# Substitutions in a minibinder against Arabidopsis FAD synthetase 1

The surface this binder covered on chloroplastic FAD synthetase 1 (RIBF1) from Arabidopsis thaliana combined a patch of leucines and phenylalanines with loops rich in lysine and arginine. The binder was a three-helix protein of 81 residues. All structures and binding effects described here were predicted, and none were measured.

Target sequence: AEGLSPVAGGIVALGKFDALHIGHRELAIQAARIGTPYLLSFVGLAEVLGWKPRAPIVAKCDRKRVLSSWASYCGNIAPVEFEIEFASVRHLNPQQFVEKLSRELRVCGVVAGENYRFGYRASGDASELVRLCKDFGISAYIINSVMDKNQVSVNTEEEDSKSKERGQVSSTRVRHALAAGDVRYVTELLGRPHRVISRTRTQDLTSKRGRISLQTSSLLNLPPGNGVYKACSLIVGDKHPISCKVIVDTSNLYIETEEERFHNSDESQEFQLLGIEFG

Starting binder: SPELRDLVQEYMELAEELRKLAKETGDELLKQAAEKISEAIDLLTRAYEIDGGDWELMDLVFEAMQLLDEAKRLIEQAVKT

Co-folded model of the target and the binder:
Amino acid sequence: AEGLSPVAGGIVALGKFDALHIGHRELAIQAARIGTPYLLSFVGLAEVLGWKPRAPIVAKCDRKRVLSSWASYCGNIAPVEFEIEFASVRHLNPQQFVEKLSRELRVCGVVAGENYRFGYRASGDASELVRLCKDFGISAYIINSVMDKNQVSVNTEEEDSKSKERGQVSSTRVRHALAAGDVRYVTELLGRPHRVISRTRTQDLTSKRGRISLQTSSLLNLPPGNGVYKACSLIVGDKHPISCKVIVDTSNLYIETEEERFHNSDESQEFQLLGIEFG
Amino acid sequence: SPELRDLVQEYMELAEELRKLAKETGDELLKQAAEKISEAIDLLTRAYEIDGGDWELMDLVFEAMQLLDEAKRLIEQAVKT
């Protein structure tokens, strides 16, 4: 028999938490107002489909940093992410999924957005979530979508015909903004600068004439589109961020800084994680 | 494992080939197969861009796979005749 689950007695935010954008943050905030906040994430969908996974918006190794930054919004309790293999739940109908939340995971409550869909064939919606949770003795809270207020901005696809339109903050908007290279808009959607993580060979960290060259294949998450980004920061370990210019092209990412050699003397490591913040 | 984008490209090429062959032969089964593949491509393209959760993406992919299975059967039937 399974012992106490890691989320037992907690308030679980339900959703797709790929971007950890301000809409996701709002779900965590609301969960924290009710009890101990968790994010429930599914993993392994690409494996179920037999496909190569998409580049994530947030690097796996960077997710804890992002969630820790939400502590100040969440009553000084950073939400904890709990992962479930999608293969283990993909066939559950809505009732079976809520039963799992209640009986196996023993959650006390759930928080979900108004457009949430769940269960086999996506057959459950937010109102069914509320009804089923009541039947299983779980509190359920439906949260209104976070809107992209005051960001008339450079949403080129709809600007002429919908200049005042308030769109929902979404991972799709983040991906499109990244592809367009609009890192200021990305910052607004995420509530933080976008950070790209590279697993970089230590030998590649030696600047030649103030330039570091990285392959895009070394990146652990989605970079912005090809272009030149003048207001970036390079983060090496726990060091003070270094101002830099970043040039992104299809195969390479070039980092230009006035510092010829980083003050990182960790020569024993073959690889290091390098953070690049855009904006 | 291929990326979804690569799979969509392969199916687009197949549908175009089937349309050309259907036009040349007048084969109604090949025409129907191309239509099913085109429908599946639309669903897979939407799945790539959907902002919904894992179950929503799986549902779109499931429907696309059913259409591709139907197209396969139509092609097999056309070859037998």

In the starting model, the binder's third helix lay across the patch, with its Trp55 among target Phe42, Phe86, Val89, Phe97 and Phe118. The binder's N-terminus met target Trp51 and Lys52, and the end of its second helix and the following loop met target Ser170 to Thr172.

## 1. Glu49→Ser and Asp51→Gln

Next to the starting design, the variant with Glu49→Ser and Asp51→Gln was predicted to bind worse, and it was dropped. At the end of helix 2, the backbone of binder Glu49 had hydrogen-bonded to target Thr172, while binder Asp51 had bonded to the backbone of target Ser171 and Thr172. The variant could not be placed reliably, so its contacts were unknown. A short carboxylate accepts backbone hydrogen bonds well, and losing it may have hurt, but neither substitution was tested alone.

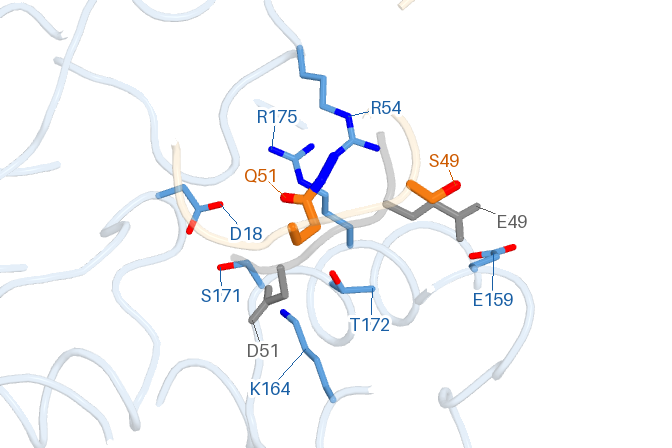
Binder Glu49→Ser and Asp51→Gln with target Ser171, Thr172 and Arg175, showing old side chains in gray, new ones in orange and target residues in blue. Throughout, dashed lines are the polar contacts of just the one model drawn; the discussion ignores those that don't recur across predictions.

## 2. Met58→Leu and Met65→Glu

For Met58→Leu with Met65→Glu, both in helix 3, computed binding came out level with the start, and neither was kept. Binder Leu58 retained methionine's contacts with target Leu49, Phe86 and Arg90 and added Val48, while binder Glu65 only grazed target Leu49 and Trp51. Backbone hydrogen bonds to target Lys52 and Arg54 disappeared elsewhere, possibly offsetting the added packing.

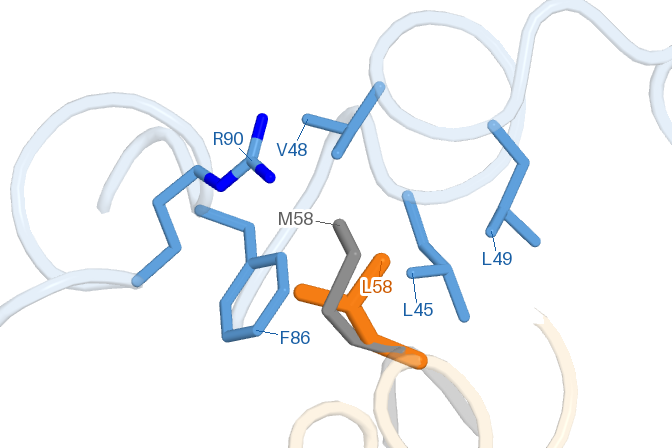
Binder Met58→Leu with target Val48, Leu49, Phe86 and Arg90.

## 3. Arg5→Glu and Met58→Leu

Pairing Arg5→Glu with Met58→Leu left predicted affinity about the same, so the starting design stayed. Binder position 5, in helix 1, had no lasting target contact with either charge. Binder Leu58 again sat against target Leu49, Phe86 and Arg90, suggesting that one medium-sized hydrophobic side chain could stand in for another.

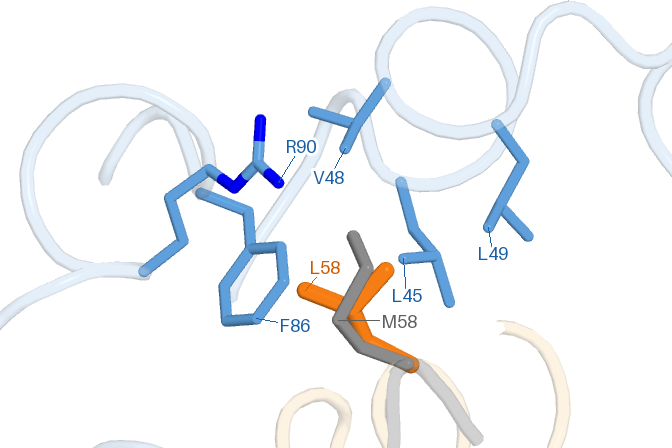
Binder Met58→Leu with target Leu45, Leu49, Phe86 and Arg90.

## 4. Met58→Phe and Phe62→Tyr

Modelled binding after Met58→Phe and Phe62→Tyr was slightly weaker, and the pair was discarded. Binder Phe58 reached further than methionine, adding target Leu45 and Val48. One helical turn along, binder Tyr62 lost phenylalanine's packing against target Arg121 and only brushed Tyr120. Binder Trp55 also lost its hydrogen bond to the backbone of target Arg90, so the bulkier pair may have shifted how the helix sat.

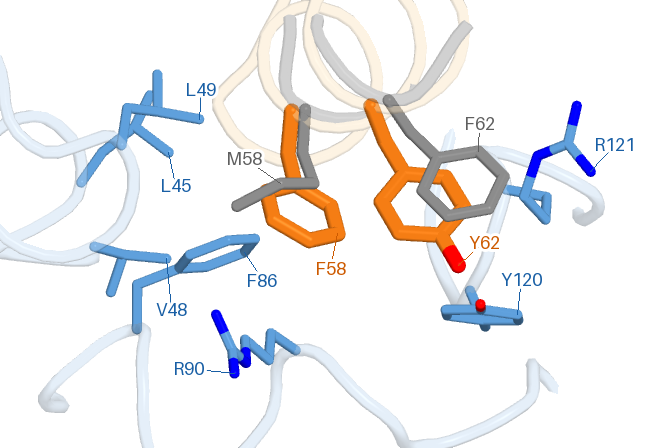
Binder Met58→Phe and Phe62→Tyr with target Leu49, Phe86, Tyr120 and Arg121.

## 5. Ser1→Lys and Glu3→Trp

The Ser1→Lys and Glu3→Trp variant, modelled against the target, showed no real change in affinity and was not kept. Binder Lys1 formed a salt bridge with target Glu47, and binder Trp3 lay against target Lys52 and Pro53. Contacts from a flexible chain end often cost as much in ordering and lost hydration as they return, which could explain the tie.

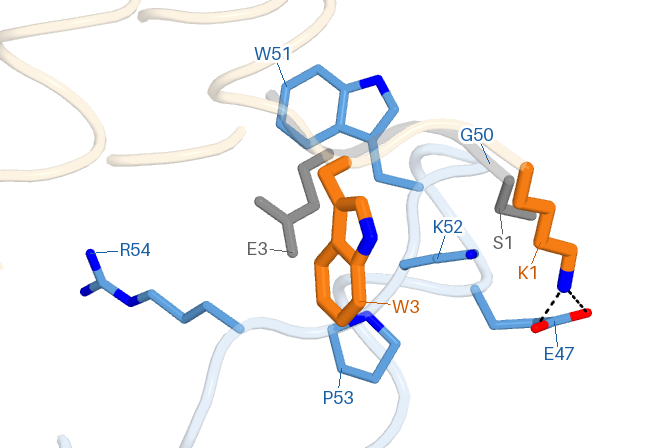
Binder Ser1→Lys and Glu3→Trp with target Glu47, Trp51, Lys52 and Pro53.

## 6. Met58→Leu and Phe62→Leu

Compared with the start, the variant with Met58→Leu and Phe62→Leu was predicted to bind slightly better, and it became the best design so far. Binder Leu58 held on to target Phe86 and Arg90 but left Leu49, and binder Leu62 only skimmed target Tyr120 and Arg121. Reduced contact did not explain a gain. Since Leu58 had already appeared in tied variants, removing the ring at position 62 may have mattered, alone or in combination.

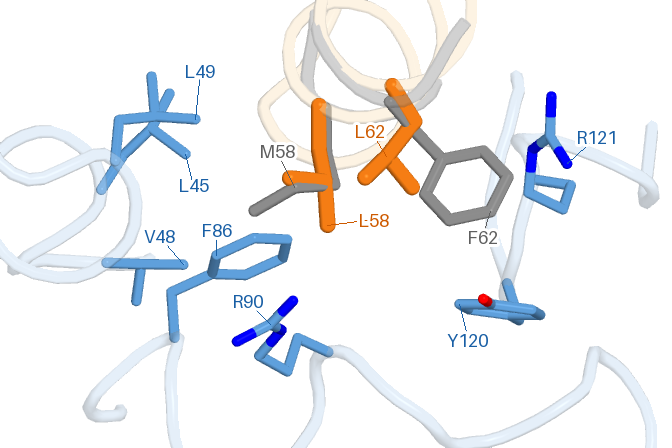
Binder Met58→Leu and Phe62→Leu with target Phe86, Arg90, Tyr120 and Arg121.

## 7. Glu3→Ser and Gln9→Glu

For Glu3→Ser with Gln9→Glu, the computed result was a slight gain in binding over the best design so far, and both were carried forward. Binder Glu3 had formed a salt bridge with target Lys52, which serine hardly reached. Binder position 9, in helix 1, made no stable target contact before or after. The contacts offered no clear reason for the gain.

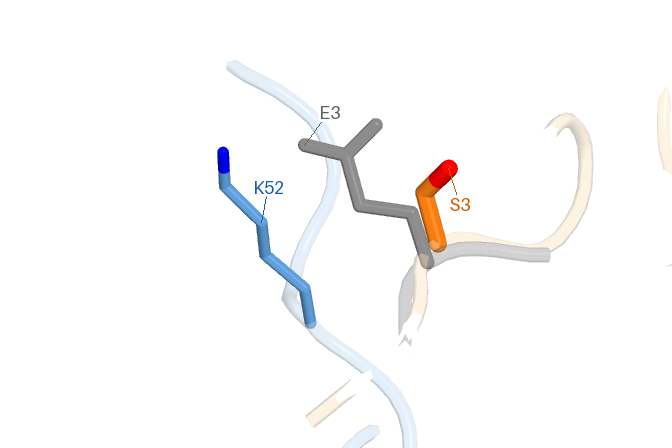
Binder Glu3→Ser with target Lys52.

## 8. Leu62→Met

Leu62→Met alone gave parity in predicted affinity, so leucine stayed. Binder Leu62 had only grazed target Tyr120, and methionine found no steady partner. This was consistent with a position on the rim of the interface, where similar side chains are often interchangeable.

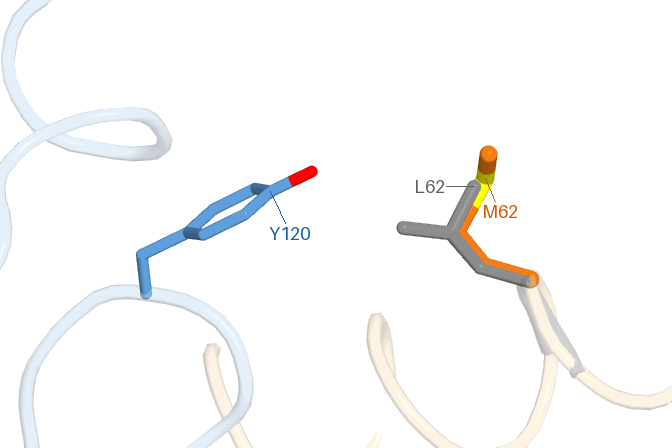
Binder Leu62→Met with target Tyr120.

## 9. Ser3→Glu, Glu9→Gln and Leu62→Glu

Predicted binding after Ser3→Glu, Glu9→Gln and Leu62→Glu was about the same, and none was adopted. The first two reversed trial 7, restoring the salt bridge from binder Glu3 to target Lys52, while binder Glu62 paired with target Arg90. However, binder Pro2 lost its backbone hydrogen bond to target Lys52, and binder Ser1 and Leu7 came off target Trp51. These gains and losses may have cancelled.

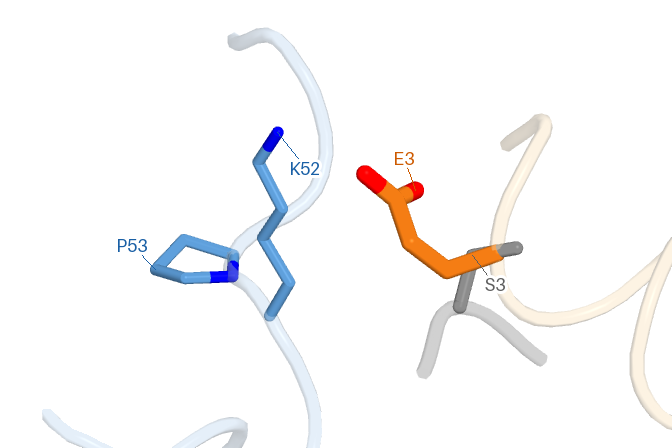
Binder Ser3→Glu with target Lys52 and Pro53.

## 10. Asp6→Glu, Met12→Lys and Leu62→Met

The variant combining Asp6→Glu, Met12→Lys and Leu62→Met showed essentially unchanged computed affinity and was set aside. Binder positions 6 and 12, in helix 1, had no persistent target contact in either form, and binder Met62 lost leucine's faint touch on target Tyr120. The tie fitted their small part in the interface.

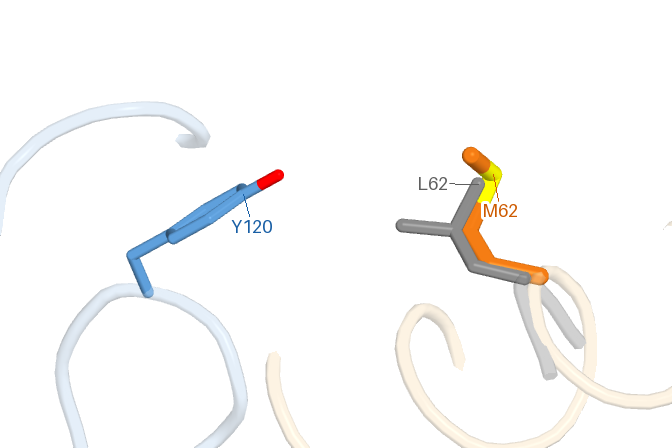
Binder Leu62→Met with target Tyr120.

## 11. Asp6→Glu, Leu57→Ile and Val61→Ala

Next to the best design so far, the variant with Asp6→Glu, Leu57→Ile and Val61→Ala was predicted to bind better, and all three were kept. In helix 3, binder Ile57 preserved leucine's contact with target Leu45 and added Lys16. Binder Ala61 still met target Leu49 and Trp51 despite its smaller size, while binder Glu6 stayed out of contact. Different branching and less bulk may have helped the helix fit the hydrophobic patch, though no variant isolated either change.

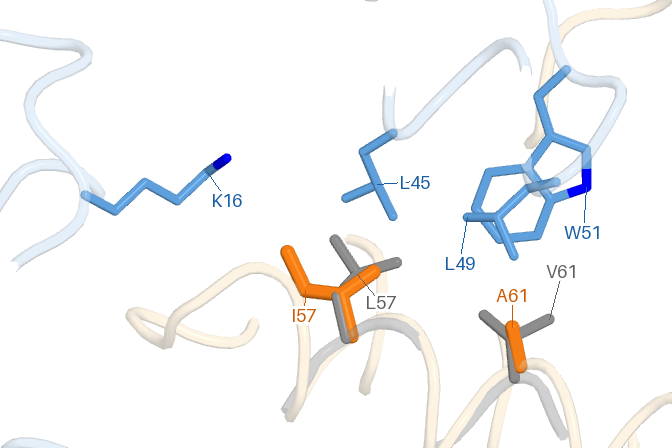
Binder Leu57→Ile and Val61→Ala with target Lys16, Leu45, Leu49 and Trp51.

## 12. Asp54→Met and Glu56→Tyr

For Asp54→Met with Glu56→Tyr, early in helix 3, the result was a loss in predicted binding, and the pair was rejected. Binder Met54 still packed against target Phe42, Leu45 and Phe86 but could not replace aspartate's salt bridge to target Lys16. Binder Tyr56 stayed on target Arg117 and lost Ala122, and backbone hydrogen bonds to target Arg54 and Thr172 also went. Removing two negative charges beside basic target residues was a plausible cause, though their shares could not be separated.

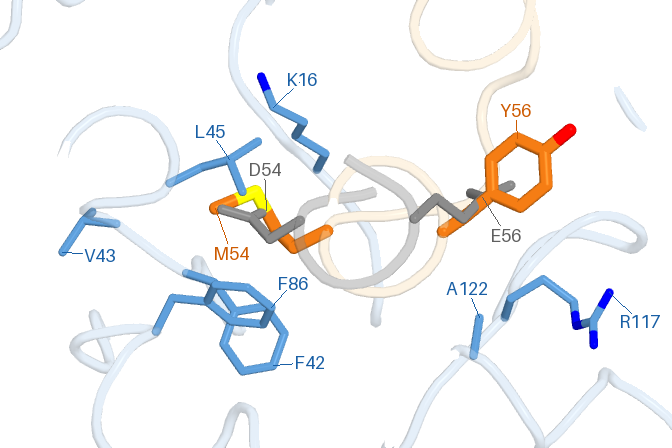
Binder Asp54→Met and Glu56→Tyr with target Lys16, Phe42, Phe86 and Arg117.

## 13. Ser1→Lys

Ser1→Lys on its own left predicted affinity level, and serine was retained. Binder Ser1 had rested on target Trp51, whereas lysine only brushed target Gly50 and Lys52. The salt bridge to target Glu47 from trial 5 did not reappear, suggesting that it was not a dependable anchor.

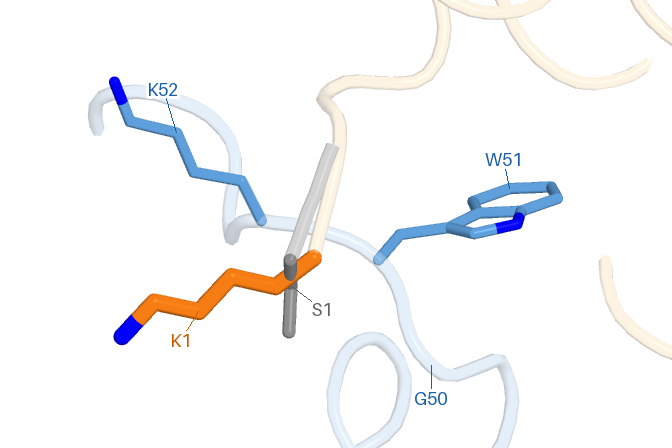
Binder Ser1→Lys with target Gly50, Trp51 and Lys52.

## 14. Ser3→Asp

Computed binding after Ser3→Asp was much the same, so the substitution was not kept. Binder Ser3 had been packing against target Lys52 since trial 11, and aspartate made only marginal contact with it. Despite the opposite charges, no salt bridge formed.

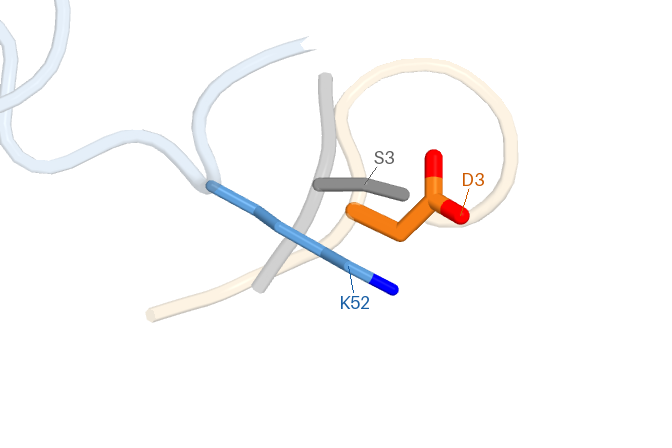
Binder Ser3→Asp with target Lys52.

## 15. Gly53→Thr and Leu62→Met

The Gly53→Thr and Leu62→Met variant, modelled against the target, gained affinity and became the best design so far. In the loop before helix 3, binder Gly53 had scarcely touched target Lys16. Threonine packed against target Tyr116 and hydrogen-bonded to the backbone of target Arg117, roles that suit a side chain with both a methyl and a hydroxyl.

Binder Met62 only skimmed target Tyr120 and Arg121 and had been neutral in trial 8, making Thr53 the likelier source of the gain. The gain came even though binder Trp55 lost its hydrogen bond to target Arg90 and binder Ala61 left target Leu49.

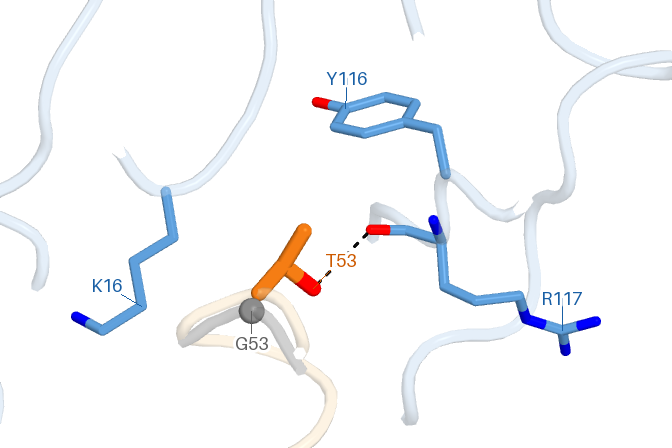
Binder Gly53→Thr with target Lys16, Tyr116 and Arg117.

## 16. Ser1→Arg and Met12→Lys

Beside the best design so far, the variant with Ser1→Arg and Met12→Lys was expected to bind about equally well, and it was not adopted. Binder Arg1 lay against target Gly50 where serine had met target Trp51, apparently an even trade. Binder position 12 again made no lasting contact.

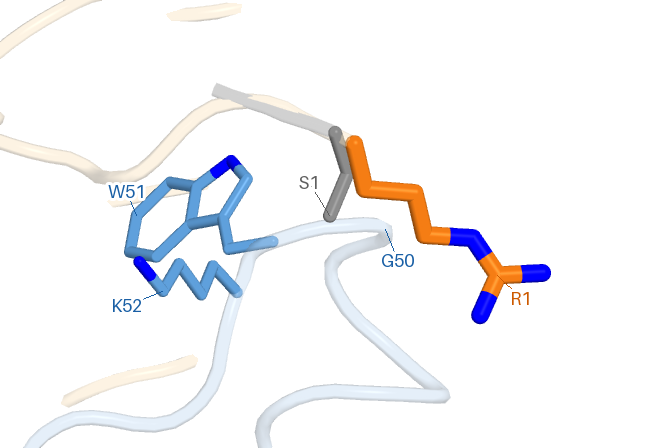
Binder Ser1→Arg with target Gly50, Trp51 and Lys52.

## 17. Gln66→Glu

For Gln66→Glu, predicted binding was on a par with the best design so far, and glutamine stayed. Binder Gln66, in helix 3, had lacked a steady partner, while glutamate formed a salt bridge with target Arg121. That arginine was already paired with binder Asp59, so another carboxylate may have had little to add.

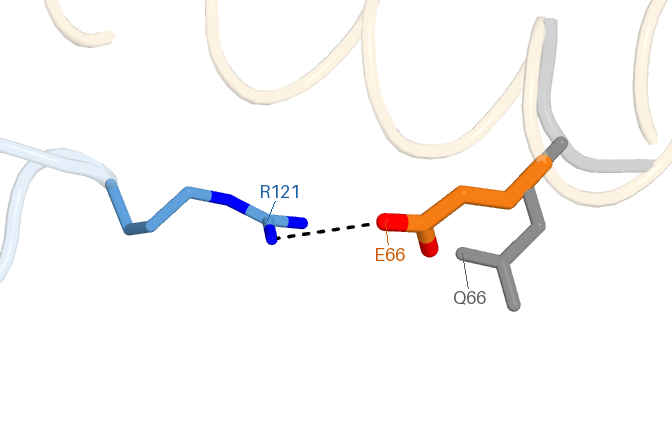
Binder Gln66→Glu with target Arg121.

## The final design

The best design overall came from trial 15: SPSLRELVEEYMELAEELRKLAKETGDELLKQAAEKISEAIDLLTRAYEIDGTDWEILDLAMEAMQLLDEAKRLIEQAVKT

It carried Glu3→Ser, Asp6→Glu, Gln9→Glu, Gly53→Thr, Leu57→Ile, Met58→Leu, Val61→Ala and Phe62→Met. It was predicted to bind far better than the start, and its interface was modelled with confidence.

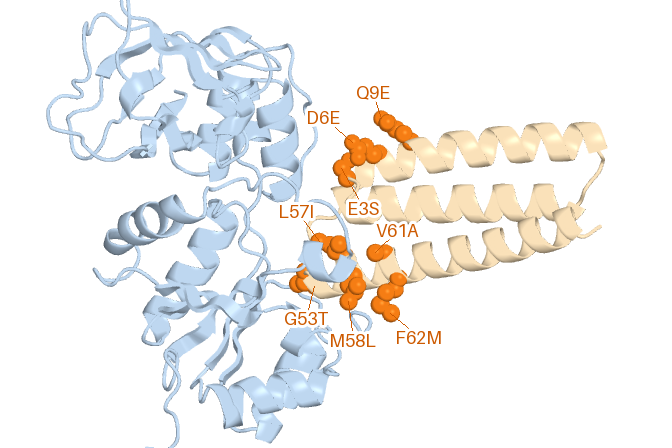
The final complex, with the target in pale blue, the binder in pale orange and side chains that differ from the start as orange spheres.

## What this target wants from a binder

The predictions favored an interface built on helix 3 and the loop before it. Binder Trp55, which was never varied, sat among the target's phenylalanines. Nearby, the best models had modest aliphatic side chains at binder Ile57, Leu58 and Ala61, and a small residue able to both pack and hydrogen-bond at binder Thr53. Leucine or methionine served at binder position 62.

Around that core, the predictions favored keeping acids: binder Asp54 at target Lys16, binder Glu56 at target Arg117, and binder Glu49 and Asp51 at target Ser170 to Thr172. Binder Asp59 held target Arg121 in both the starting and final models. At the N-terminus, binder Leu4 and Leu7 joined Leu44 in covering target Trp51, and serine sufficed at binder positions 1 and 3.

The changes to avoid, each tested only as a pair, were removing the acids at binder positions 49 and 51 or 54 and 56, and combining Phe58 with Tyr62. Variants that added salt bridges at the edge of the interface brought no predicted gain.